# A minibinder for the P27 family phage terminase small subunit from Actinomycetes

Target sequence: MTDTAPTPAPAPATLGEHGAALWDRLLTHLTFDVHELVILATACAMADKIAALDAAVAEDGYMVTSARGARRVHPAIAESRQLALAQARIFVALRVPQGYSTSQTPSGPLRQAQRRGMRGVQQLPRSA

Starting binder: GDSDDAKEDLKELQEVQEYFAKAKEEAEKDGDEDFVELYDDFREILQPKIDVIIKSFEEEDDDE

Every structure and binding outcome here was computed, not measured.

## The contacts around the target's R25 and H29

We begin with L13N+D41N, which was predicted to make the binder hold the target far worse. L13, on the binder's first helix, had rested against target L85. D41, on the second, had made a salt bridge to target R25 and a hydrogen bond to H29. With a hydrophobic side chain and a charge both gone, no reliable pose emerged, and we kept the starting design.

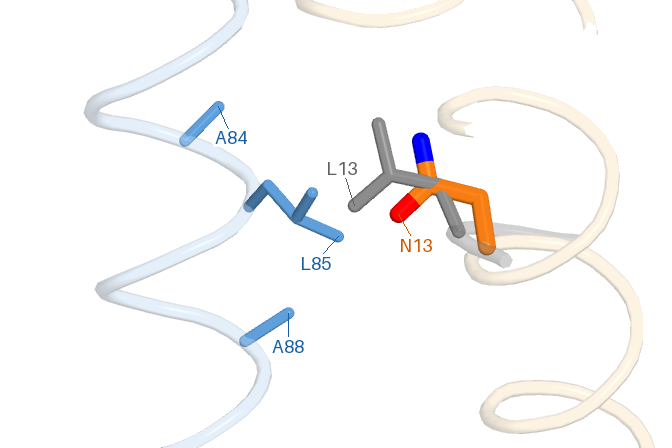
L13N laid onto the earlier pose near target A84, L85 and A88, with the old side chain gray, the new one orange and target residues blue. Each close-up shows one of several predicted models, with close polar atoms joined by dashes; the text counts only contacts that most of the models share.

The binder bearing D41E+E59M underperformed the starting design in the prediction. On the second helix, E41 kept the salt bridge to target R25 but lost H29, while M59 touched target M63 as well as Y62. Perhaps glutamate was too long to serve both of aspartate's partners.

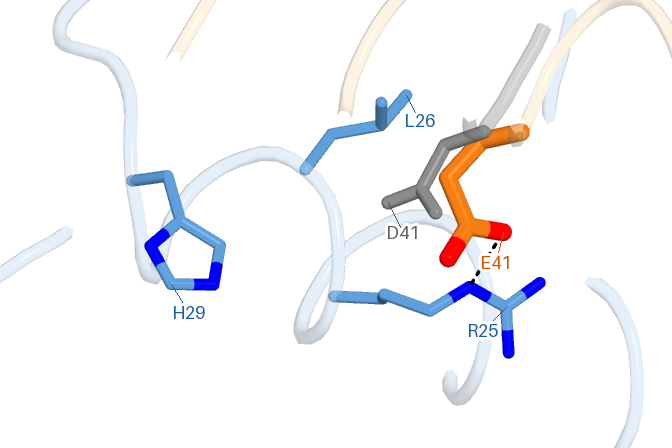
D41E beside target R25, L26 and H29.

Next, A23K+D34G strengthened the predicted association and became the best design so far. On the first helix, A23 had touched target R95, whereas K23 found no steady partner. On the second, G34 only grazed target H29 and L30, where aspartate had leaned on H29. Binder D41 gained target L26, but other contacts disappeared, so the contacts offered no clear explanation.

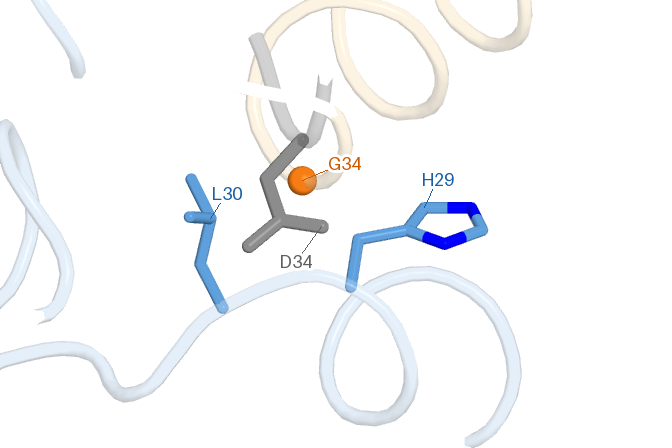
D34G beside target H29 and L30.

## The target's R81 to V92 stretch and its neighbors

Now, when it came to K49F+I53D, predicted binding got much worse. Both positions lay on the second helix, where K49 had paired with target D54 and touched A84, and I53 had lain against target R81. The model could no longer place the binder with confidence. Aromatic bulk at 49 or lost hydrophobic packing at 53 could have been responsible.

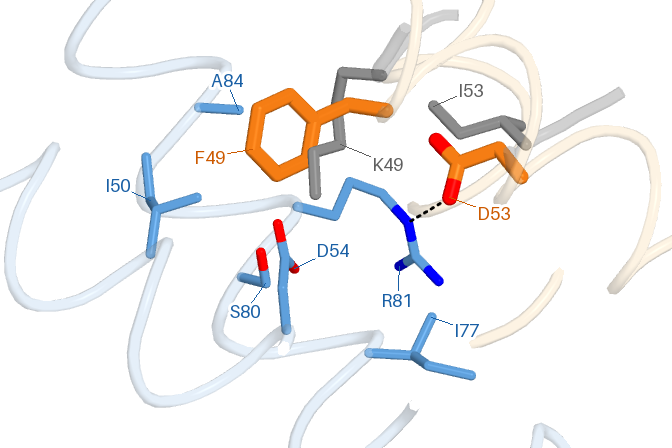
K49F+I53D among target I50, D54, I77, S80, R81 and A84.

The E12R+E37I variant, set against the best design so far, was a far weaker binder in the model. On the first helix, R12 still touched target L85, but the salt bridge to R89 gave way to two neighboring positive charges. On the second, I37 touched target H29 without glutamate's hydrogen bond. The pose shifted, plausibly because of the repulsion.

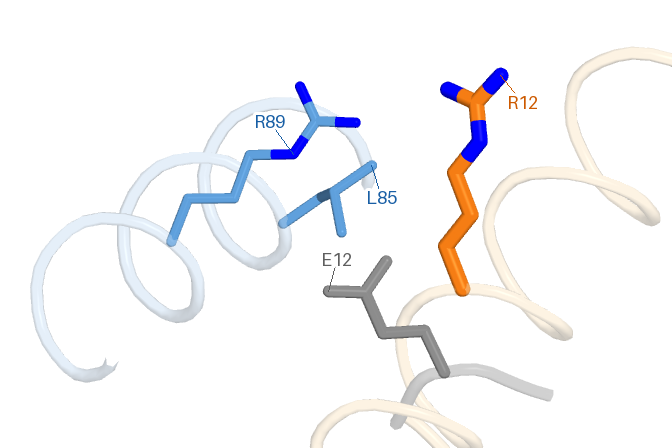
E12R beside target L85 and R89.

D2E+F20L made no appreciable difference to predicted binding and was not kept. Position 2, at the start of the first helix, only skimmed the target either way. Farther along, F20 had lain against target F91 and V92, whereas L20 held no steady contact. Binder L46 picked up target F91, which may have compensated.

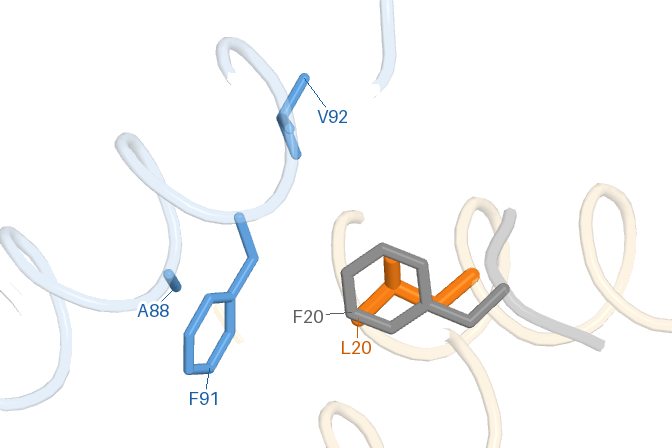
F20L beside target A88, F91 and V92.

The binder bearing A6L+F35Y was predicted to fall short of the best design so far. L6, on the first helix, still met target R81, and Y35, on the second, still met target L30. Extra bulk or the added hydroxyl may have fitted poorly, but the contacts did not reveal the cause.

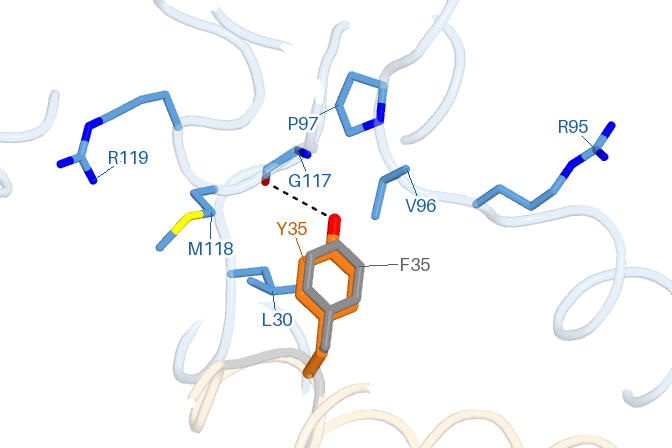
F35Y with target L30, R95 and surrounding residues.

## The middle of the second helix and the first helix's acids

D41E+I45F greatly weakened the modelled association. Binder E41 kept target R25 but lost L26 and H29. One helical turn away, I45 had nestled against target L22 and F91, whereas F45 met A47, I50 and Q87 in a shifted pose. The ring may not have fitted where isoleucine had, although D41E shared the suspicion.

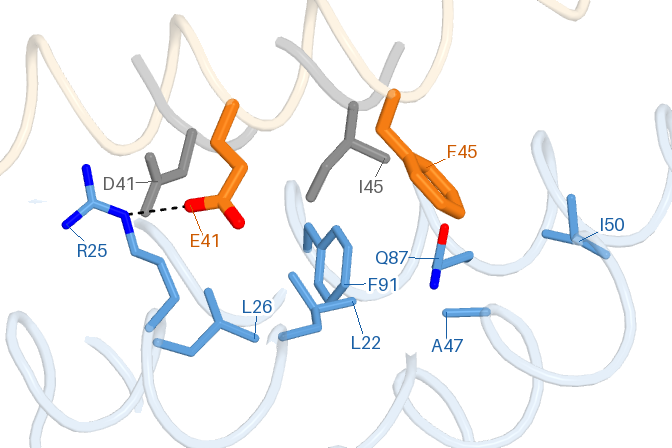
D41E+I45F among target L22, R25, L26, A47, I50, Q87 and F91.

With D2E+E12D, predicted binding stayed about where it was, and the best design so far stood. Binder position 2 remained peripheral, and D12 preserved both the contact with target L85 and the salt bridge to R89. Here, negative charge seemed to matter more than length.

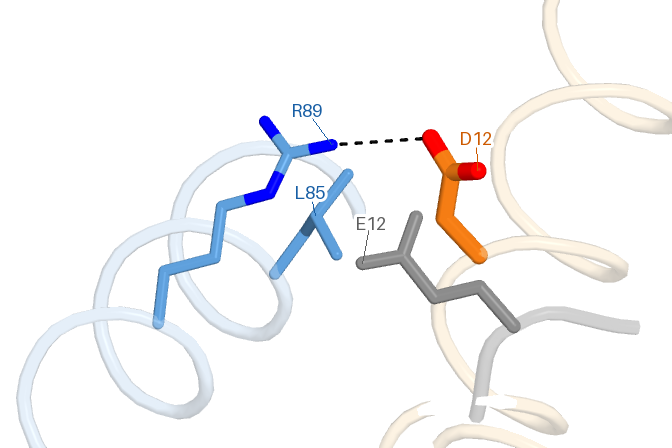
E12D beside target L85 and R89.

The D5Y+D9T variant came out as a much weaker binder in the prediction, with no dependable pose. On the first helix, D5 had merely brushed target R81, but D9 had formed a salt bridge with it and touched L85. Threonine could not supply that charge, making D9T the likelier cause, though neither substitution was tested alone.

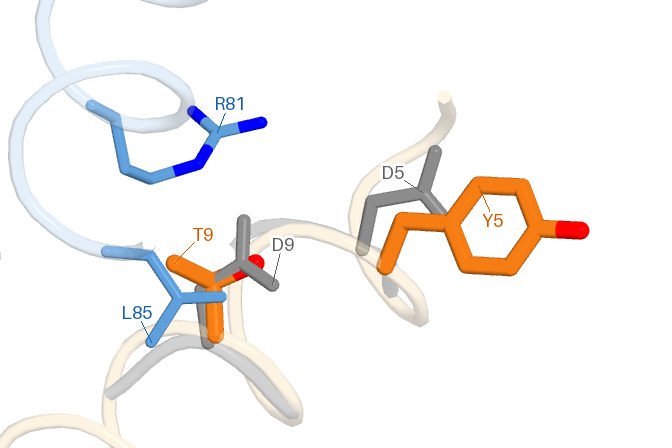
D5Y+D9T laid onto the earlier pose near target R81 and L85.

## The patch around the target's F91

F20G+D41N was predicted to make binding far worse, and the binder's placement became uncertain. Glycine removed the ring that had covered target F91 and V92, and it also tends to destabilize helices. Asparagine removed the charge facing target R25. Both variants containing D41N had now lost their pose, though each carried another suspect.

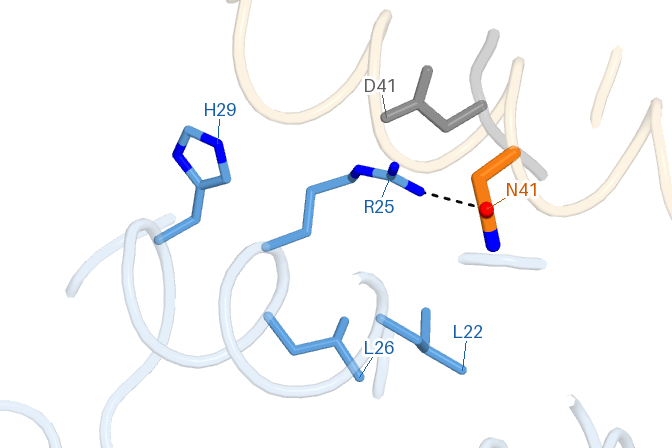
D41N beside target L22, R25, L26 and H29.

The binder bearing F42W+I45L fell far behind the best design so far in the model. In the middle of the second helix, W42 kept target F91 but traded L26 for L22. L45 left target L22 and F91 for I50. The pose shifted, and binder D41 lost its hydrogen bond to target H29. This patch appeared to need a particular shape as well as hydrophobicity.

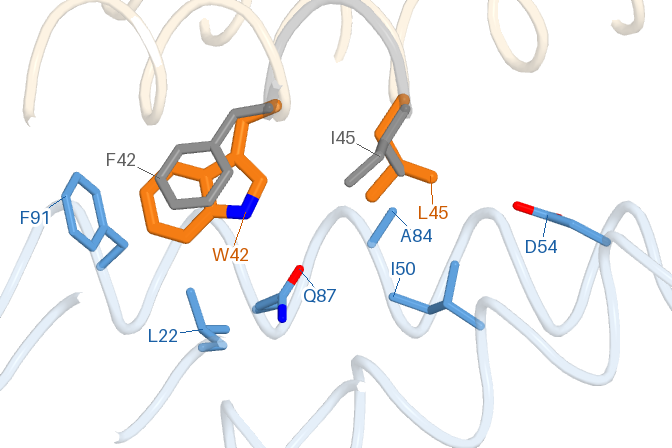
F42W+I45L near target L22, I50, D54, A84, Q87 and F91, with the old binder laid onto the new pose.

## The target's D54 and the flanks of the interface

V16L+K49E strengthened the predicted association and was carried forward. On the first helix, V16 had rested on target V92, while L16 only brushed L85, A88 and V92. Binder E49 kept target A84 and gained I50, but replaced the salt bridge to D54 with a like-charge approach. Binder V52 now reached target Y62 and I77, and binder K55 regained Y62. The added packing may have outweighed the electrostatic cost.

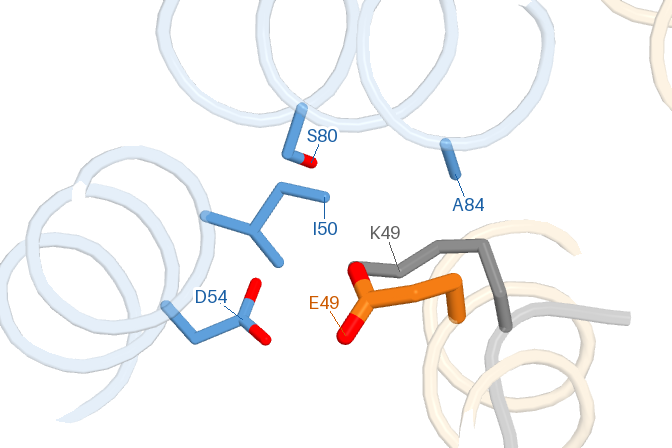
K49E among target I50, D54, S80 and A84.

When it came to A6L+E12V, predicted binding dropped sharply, and no convincing pose remained. Binder A6 had sat against target R81, and E12 had paired with target R89. A6L had already appeared in a weaker variant, so crowding at position 6 may have compounded the loss of the acid.

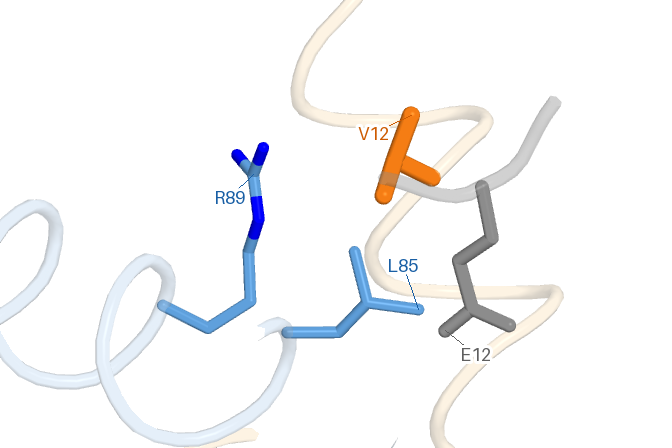
E12V beside target L85 and R89.

The K23Y+L38Q variant was modelled as a far weaker binder, again without a trustworthy placement. Binder K23 had no steady partner to lose, whereas L38, on the second helix, had rested against target L30. Polar glutamine probably suited that leucine poorly, although the new tyrosine could also have interfered.

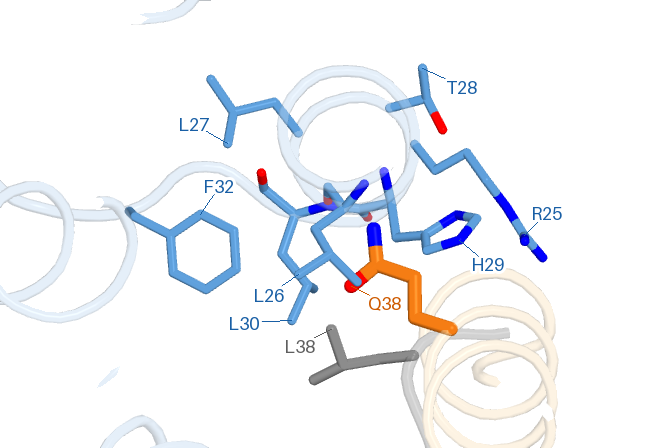
L38Q laid onto the earlier pose beside target R25 through L30 and F32.

V52I+E60A was predicted to make the binder hold the target better, and it was kept. Late in the second helix, I52 retained target Y62 and I77 and also reached D54. E60 had touched target V73, while A60 only grazed M63 and V73. Isoleucine's extra carbon may have filled space, though the two effects were not separated.

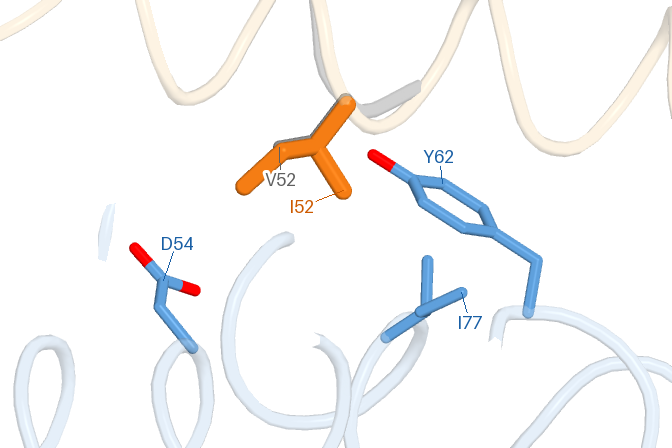
V52I among target D54, Y62 and I77.

## What the target wants

The best design overall carried V16L+A23K+D34G+K49E+V52I+E60A. It was predicted to bind far better than the start, with a confidently modelled interface.

Final binder: GDSDDAKEDLKELQELQEYFAKKKEEAEKDGDEGFVELYDDFREILQPEIDIIIKSFEEADDDE

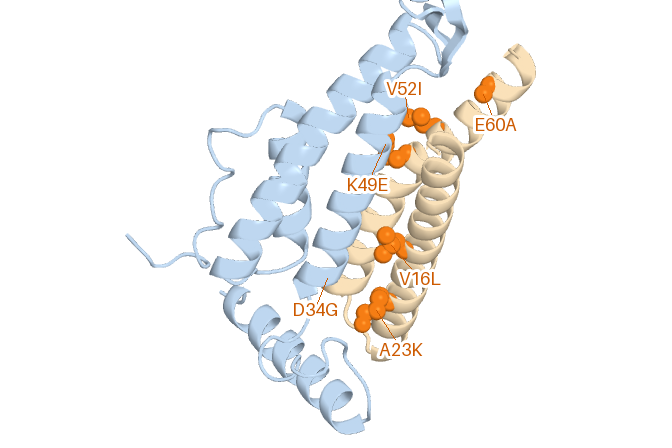
The final complex, with the target pale blue, the binder pale orange and side chains that differ from the start as orange spheres.

Because substitutions came in pairs, the lessons for single positions remained inferences. The predictions favored acids facing the target's arginines: binder D9 for R81, glutamate or aspartate at 12 for R89, and D41 for R25, where aspartate also reached H29. Between these, they favored a closely fitted hydrophobic surface, with binder L13 on target L85, F35 and L38 on L30, F42 on L26 and F91, and I45 on L22 and F91. Phenylalanine at binder position 20 covered target F91 and V92, and leucine seemed tolerable there.

Toward the end of the second helix, the favored design placed I52 against target Y62 and I77, and I53 against R81. It did without the salt bridge from binder position 49 to target D54. The predictions argued against neutralizing or reversing the key acids, putting polar residues at binder positions 13, 38 or 53, enlarging A6, and reshaping the F42 and I45 pair.